# Fitting a nanobody to a helical DUF2285 surface

A mostly helical surface that mixes leucines and tyrosines with polar and charged residues poses a chemical problem: how to cover its greasy parts without cutting polar groups off from water. Here that surface belonged to a DUF2285 domain-containing protein from Sandaracinobacter neustonicus, and the binder was a nanobody. All structures and binding effects were predicted from computer models, not measured.

Target sequence: MVESSPVTLDEPPAAEAITAYDHAHLTLYLQLLDFAQCGGDWQQGVREIFEADPTIDPERSRHVYEAHLARARWISEKGYRGLVSGS

Starting nanobody: EVQLLESGGGLVQAGDSLRLSCAASGRTFSLVASGWFRQAPGKEREFVAAINLTGGSTYYADSVKGRFTISRDNAKNTVYLQMNSLKPEDTAIYYCAAITLEGIIDNFGGPRPEYWGQGTQVTVSS

The two are predicted to dock like this:
């Protein structure tokens, strides 16, 4: 059985709906949300969550971290609004 | 799977305060939002307050703004509802509810609470 990890782009696709990319990166999003909530900085996040060296290309690494965290936060906000509206 | 357990309800006088707790157990890592609902006898369940567990933003029903505060303690996997200046109209069973990131993703942006607690009674006498 051959299994591959999902490809991680520099940015998640920009869409107002949940995408196939989002489905494939659920674990990544959960890790980012938990990590940011605990006050972790982007360099640690790149190292620990993206398993990359943030010193090699720091501008790109920071962008990748921030773009995925922003997407994860946007998805979680949809859930928060569901509580408000889905009584 | 996630289990929610409410506590802290009771009988109090108008003007008193109570703090409700909602303890989550199970796969709590995936929770992204939580809130409180209440149901008075003969009435439909109504929204009270919500908190985004990832960003900390909060929202309140108009009837409780300025009196109730929702908060959370991530280390304890617990969400609180501080209820001040209680009125007889606040009498109800209070339910905790929660949503996971998986639930949002699987429901394509139309999520509703996936998990509910058993409820805790709050009775405010005049």
């Amino acid at each position: 059985m051959v299994e591959s990890s999902p490809v991680t782009l520099d940015e998640p696709p920009a869409a107002e709906a949940i995408t196939a990319y989002d489905h494939a990166h659920l674990t990544l999003y959960l890790q980012l949300l938990d990590f940011a909530q605990c006050g972790g900085d982007w360099q640690q996040g790149v190292r620990e969550i993206f398993e990359a060296d943030p010193t090699i290309d720091p501008e790109r690494s920071r962008h990748v971290y921030e773009a995925h965290l922003a997407r994860a936060r946007w998805i979680s906000e949809k859930g928060y609004r569901g509580l408000v509206s889905g009584s | 799977e996630v289990q929610l357990l409410e506590s802290g309800g009771g009988l109090v006088q108008a003007g008193d305060s109570l703090r409700l707790s909602c303890a989550a157990s199970g796969r709590t890592f995936s929770l992204v939002a939580s809130g409180w609902f209440r149901q008075a006898p003969g009435k439909e369940r109504e929204f009270v307050a919500a908190i985004n567990l990832t960003g900390g933003s909060t929202y309140y029903a108009d009837s409780v703004k300025g009196r109730f505060t929702i908060s959370r303690d991530n280390a304890k996997n617990t969400v609180y509802l501080q209820m001040n200046s209680l009125k007889p109209e606040d009498t109800a069973i209070y339910y905790c509810a929660a949503i996971t990131l998986e639930g949002i993703i699987d429901n394509f942006g139309g999520p509703r609470p996936e998990y509910w607690g058993q409820g805790t009674q709050v009775t405010v006498s005049s």

Numbering runs sequentially along each chain, not by an antibody scheme. Every swap was in the binder, and each candidate was built on and compared with the best design so far, the incumbent.

## p.Phe29Leu/p.Ile105Phe

Predicted binding was reduced. In CDR3, Phe105 kept isoleucine's contacts with target Ile18, His23 and Leu26 and added Asp22 and Ile75. In CDR1, however, the smaller Leu29 lost target Asp34 and only grazed Leu30, which may have outweighed that gain.

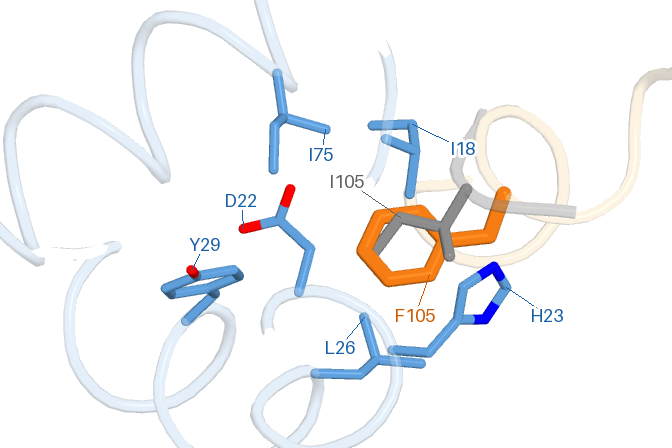
p.Ile105Phe near target His23, Leu26 and Ile75, with the old side chain gray, the new one orange and target residues blue. The close-ups each come from a single predicted structure, whose polar contacts are dashed; the text counts only contacts that most of the models share.

## p.Ser57Val/p.Gly109Lys/p.Pro111Asp

This candidate scored far below the incumbent and could not be placed reliably on the target. All three original residues had only skimmed the surface, so altered loop shape or the new charges were possible causes.

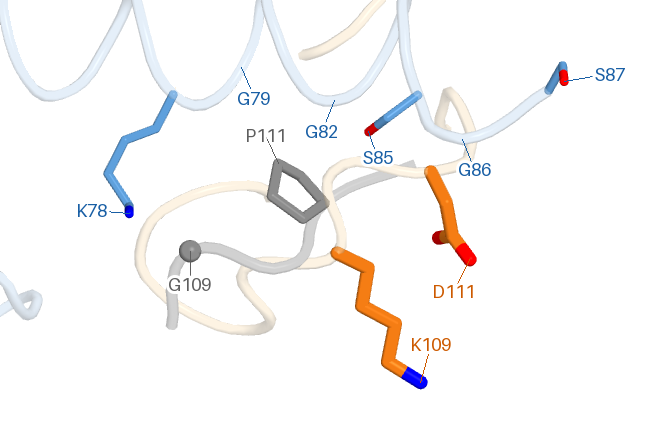
p.Pro111Asp and p.Gly109Lys, laid onto the earlier design's pose, near target Lys78, Gly79 and Gly82.

## p.Glu102Lys/p.Gly109Asn/p.Pro113Lys

Predicted binding was essentially unchanged, and the incumbent stayed. Binder position 102 lay against target Leu26 with either charge, suggesting that its carbon chain made the contact. Asn109 and Lys113 had no lasting partners, the latter giving up proline's contact with target Leu83. Gains elsewhere in CDR3 may have offset losses in CDR2.

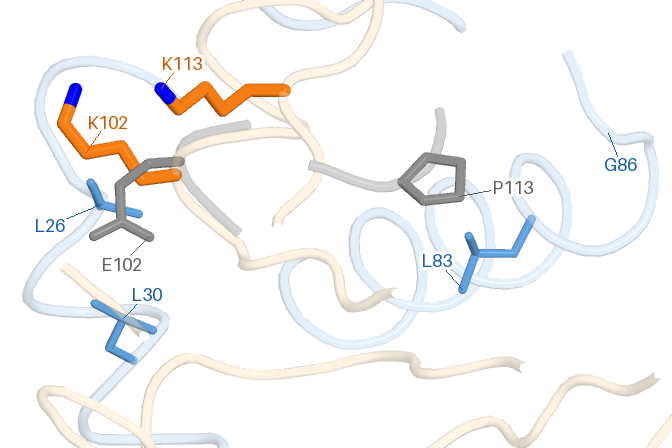
p.Glu102Lys and p.Pro113Lys near target Leu26 and Leu83.

## p.Ile105Leu/p.Phe108Asn

The modelled interface improved, making this the incumbent. Binder Leu105 added target Asp22 and Ile75, as phenylalanine had, but also formed a backbone hydrogen bond with His23. Leucine's shape may have seated the loop better, although Asn108, peripheral like the phenylalanine it replaced, could also have contributed.

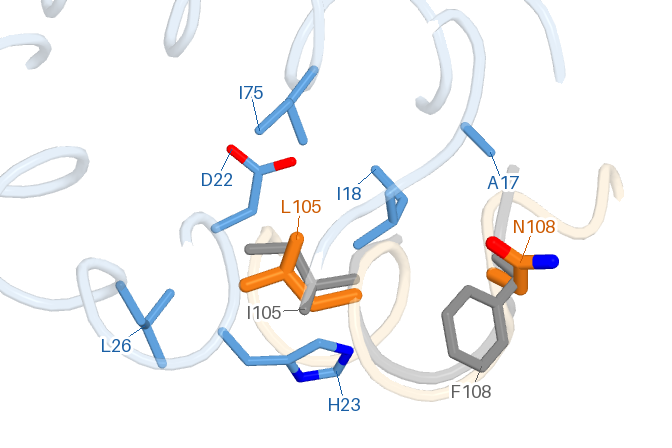
p.Ile105Leu and p.Phe108Asn near target Ile18, Asp22, His23 and Ile75.

## p.Ile104Val/p.Pro111Gly

The predicted effect was positive, and both swaps were carried forward. The shorter Val104 kept target Ile75 but released Gly79, while Gly111 remained marginal. Binder Leu53 and Leu101 now reached target Leu33, although Thr54 left it and CDR2 lost hydrogen bonds to target Ser76 and Gln37. A smaller side chain and a freer backbone perhaps let the nanobody resettle.

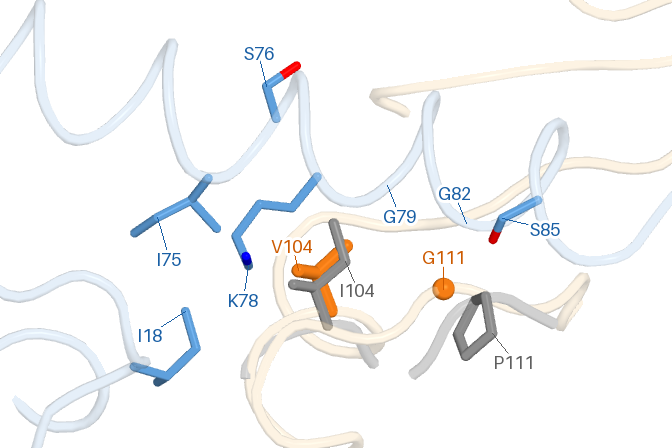
p.Ile104Val and p.Pro111Gly near target Ile75, Gly79 and Gly82.

## p.Ser57Glu/p.Gly109Leu/p.Gly111Glu

These swaps were predicted to diminish binding. Glu57 in CDR2 still lay against target Tyr80 but brought its negative charge close to target Glu77, a likely repulsion. Leu109 found no stable partner and Glu111 only brushed the surface, offering little compensation.

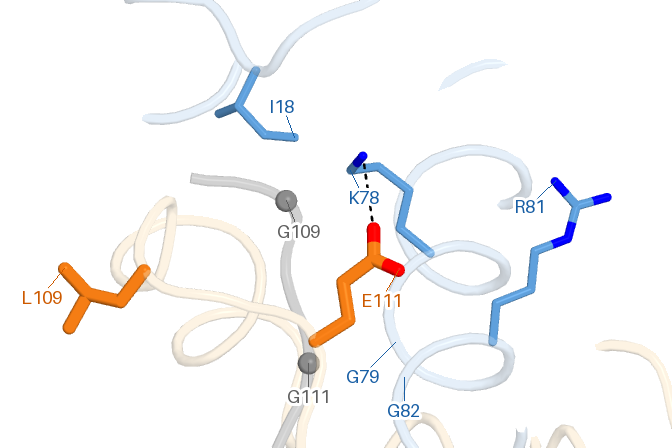
p.Gly111Glu and p.Gly109Leu near target Lys78, Arg81 and Gly82.

## p.Ser34Arg/p.Asn52Gly/p.Asn108Asp

The modelled interface deteriorated sharply. Asn52 in CDR2 had hydrogen-bonded to target Glu77 and rested against Tyr80; glycine, lacking a side chain, lost the bond and most of the packing. That was the clearest loss, though Arg34 and Asp108 also added charges with little target contact.

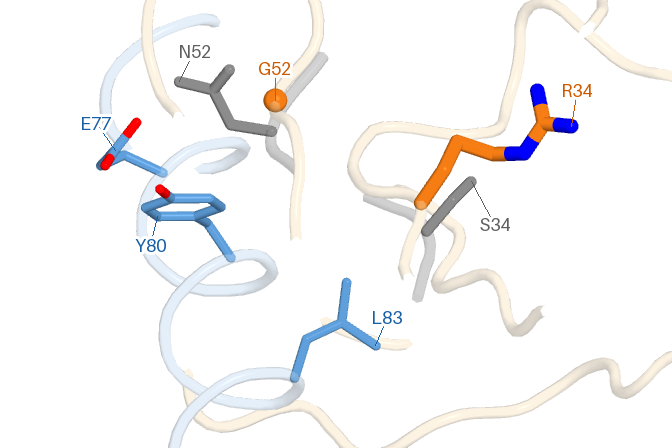
p.Asn52Gly and p.Ser34Arg near target Glu77, Tyr80 and Leu83.

## p.Ser34Trp/p.Tyr59Trp

The candidate scored below the incumbent. Binder Trp59 kept target Val84 and gained a backbone hydrogen bond to Tyr80, while Trp34, like serine, hardly met target Leu83. CDR2 recovered other hydrogen bonds as binder Leu53 left target Leu33. These contacts did not explain the decline.

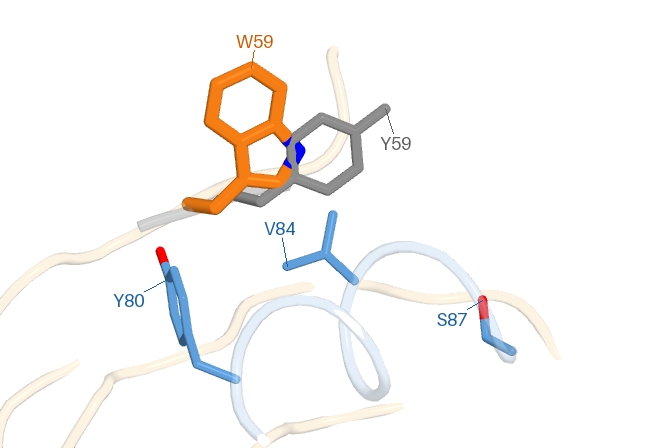
p.Tyr59Trp near target Tyr80, Val84 and Ser87.

## p.Leu101Phe/p.Val104Leu

The predicted effect was negative. Binder Phe101 retained target Leu26, Tyr29, Leu30, Leu33 and Ile75 and added Ala72; Leu104 spread beyond Ile75 to Ser76, Lys78 and Gly79. Binder Leu53, meanwhile, lost target Leu33. The extra bulk may have crowded a patch that was already filled.

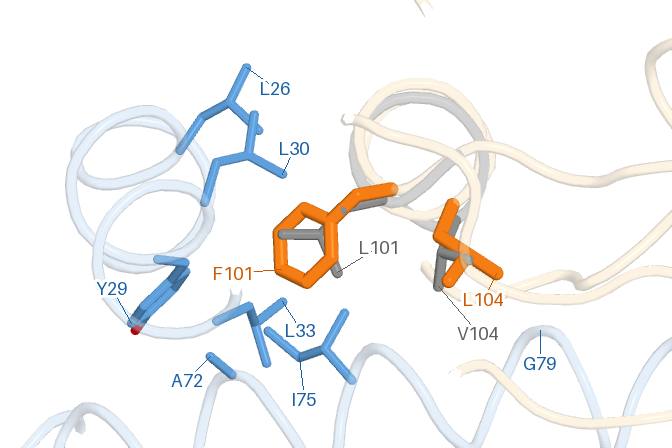
p.Leu101Phe and p.Val104Leu near target Tyr29, Ala72, Ile75 and Gly79.

## p.Thr54Asn/p.Ile99Tyr/p.Gly109Asn

Predicted binding was greatly reduced. Binder Asn54 gained target Leu33 and a hydrogen bond to Ser76, Tyr99 added Gly82 to Gly79 and Leu83, and Asn109 made no lasting contact. Yet binder Leu53 and Leu101 both left target Leu33, and Leu105 lost Asp22. The large tyrosine may have wedged the surfaces apart.

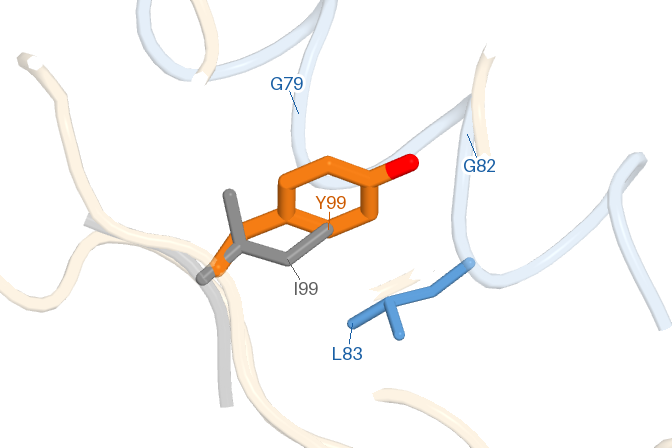
p.Ile99Tyr near target Gly79, Gly82 and Leu83.

## p.Ser34Met/p.Leu101Lys

This pair was predicted to diminish binding severely, and no dependable binding orientation emerged. Binder Leu101 had occupied the target's nonpolar patch around Leu26, Leu30 and Ile75, where burying a lysine charge would probably be costly. Met34 replaced a marginal contact, and its share was unknown.

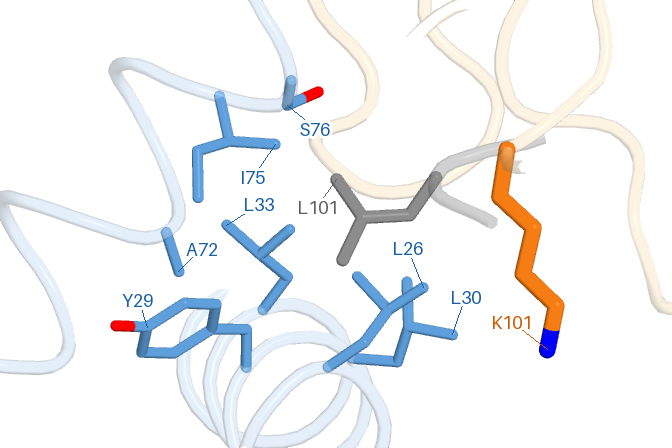
p.Leu101Lys near target Leu26, Tyr29, Leu30, Leu33 and Ile75.

## p.Val32Ile/p.Leu53Val/p.Asn108Leu

The candidate scored well below the incumbent. Binder Ile32 met target Ser76 as valine had, and Leu108 stayed peripheral. The shorter Val53 traded packing on target Leu33 for a backbone hydrogen bond to Gln37, perhaps a poor exchange, even though binder Thr54 also bonded to target Ser76.

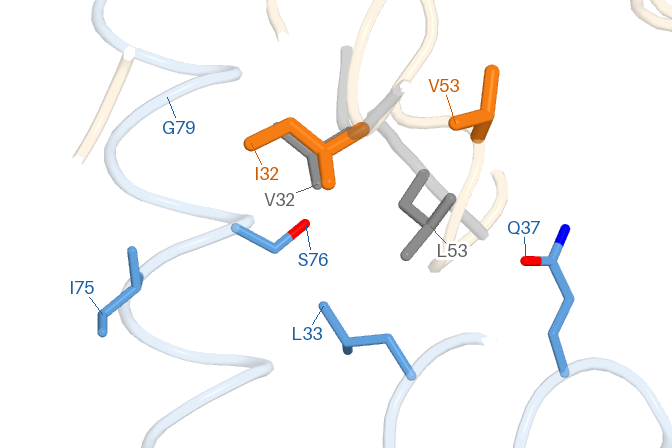
p.Val32Ile and p.Leu53Val near target Leu33, Gln37 and Ser76.

## p.Gly103Lys/p.Val104Leu

The predicted effect was strongly negative, leaving the binder's placement uncertain. Binder Gly103 had made no regular target contact, but glycine permits backbone turns that lysine resists, so CDR3 may have been distorted. Leu104, replacing the valine against target Ile75, again featured in a decline.

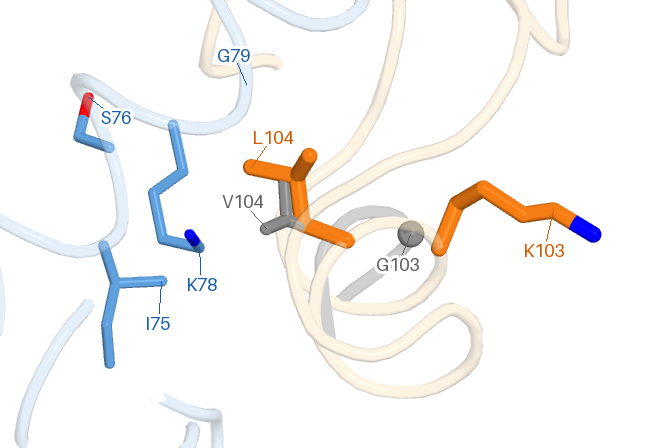
p.Val104Leu and p.Gly103Lys near target Ile75, Lys78 and Gly79.

## p.Leu53Thr/p.Asp106Gly

The modelled interface deteriorated markedly. Like valine, binder Thr53 exchanged target Leu33 for a backbone hydrogen bond to Gln37, and binder Leu101 lost that leucine too. Gly106 grazed target His23 as aspartate had. Uncovering target Leu33 was a plausible cost, as was a looser CDR3.

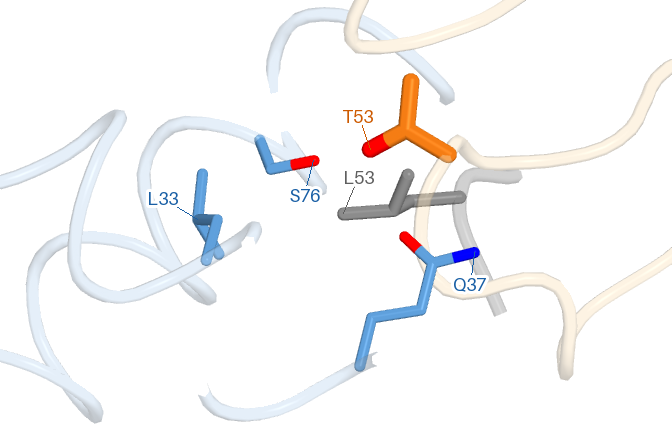
p.Leu53Thr near target Leu33, Gln37 and Ser76.

## p.Leu101Asp/p.Leu105Arg

Predicted binding was drastically reduced, with no convincing bound arrangement. Both binder leucines had pressed against target Leu26 and Ile75. Charged replacements would have to shed water there, a cost that nearby target Asp22 apparently could not offset by pairing with arginine.

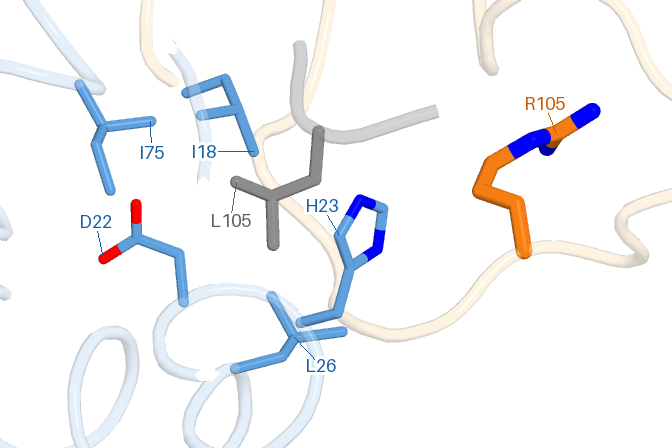
p.Leu105Arg, laid onto the earlier design's pose, near target Asp22, His23, Leu26 and Ile75.

## p.Ala33Val/p.Thr54Ile/p.Arg112Ile

These swaps were predicted to boost binding and were kept. Where binder Thr54 had only brushed target Gln37, Ile54 packed against Leu33 and Ser76, taking over Leu33 from binder Leu53. Asparagine had reached the same residues, so isoleucine's nonpolar surface may have mattered, though neither was tested alone. Binder Val33 kept target Tyr80 but lost Leu83, and Ile112, like arginine, had no consistent partner.

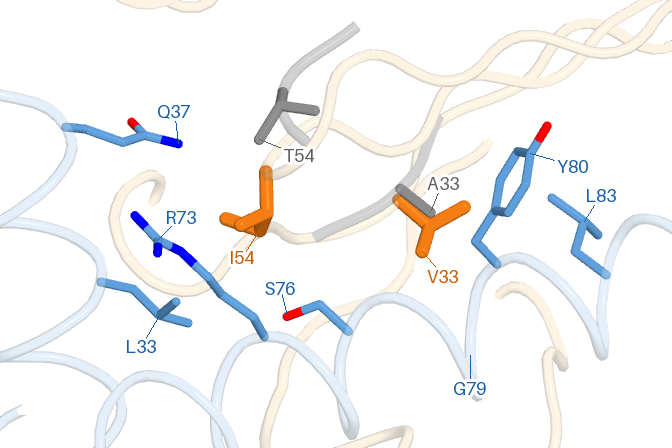
p.Ala33Val and p.Thr54Ile near target Leu33, Ser76, Tyr80 and Leu83.

## The resulting design

The best design overall carried p.Ala33Val/p.Thr54Ile/p.Ile104Val/p.Ile105Leu/p.Phe108Asn/p.Pro111Gly/p.Arg112Ile. It scored far above the starting nanobody, with a confidently modelled interface.

Final nanobody: EVQLLESGGGLVQAGDSLRLSCAASGRTFSLVVSGWFRQAPGKEREFVAAINLIGGSTYYADSVKGRFTISRDNAKNTVYLQMNSLKPEDTAIYYCAAITLEGVLDNNGGGIPEYWGQGTQVTVSS

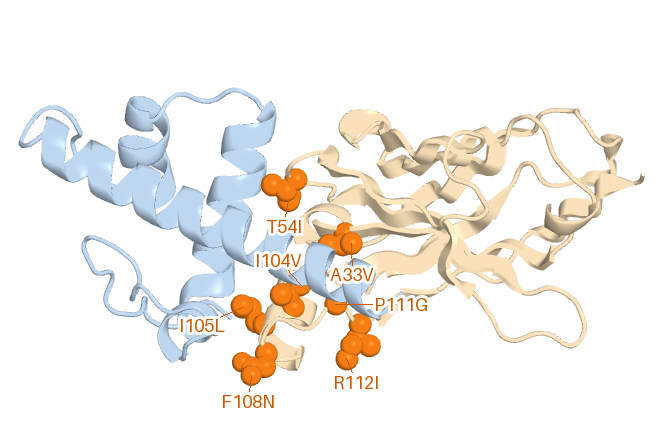
The final complex, with the target pale blue, the binder pale orange and side chains that differ from the start as orange spheres.

## What this target wants

The predictions favored moderately sized aliphatic side chains in CDR3: Leu101 against target Leu26, Tyr29, Leu30, Leu33 and Ile75; Leu105 beside target His23 and Leu26; and a compact Val104 on target Ile75. They also favored nonpolar cover for target Leu33 from binder position 53 or 54, and binder Asn52 bonding to target Glu77 beside Tyr80. Binder Phe37, Ile99 and Pro113 covered target Leu83.

The models argued against charges at binder positions 101 and 105, an acid at 57, extra bulk at 34, 99 or 104, shortening Leu53, and replacing Gly103. Because swaps always came in groups, these preferences remained inferences. Additional contacts or hydrogen bonds alone did not ensure better predicted binding.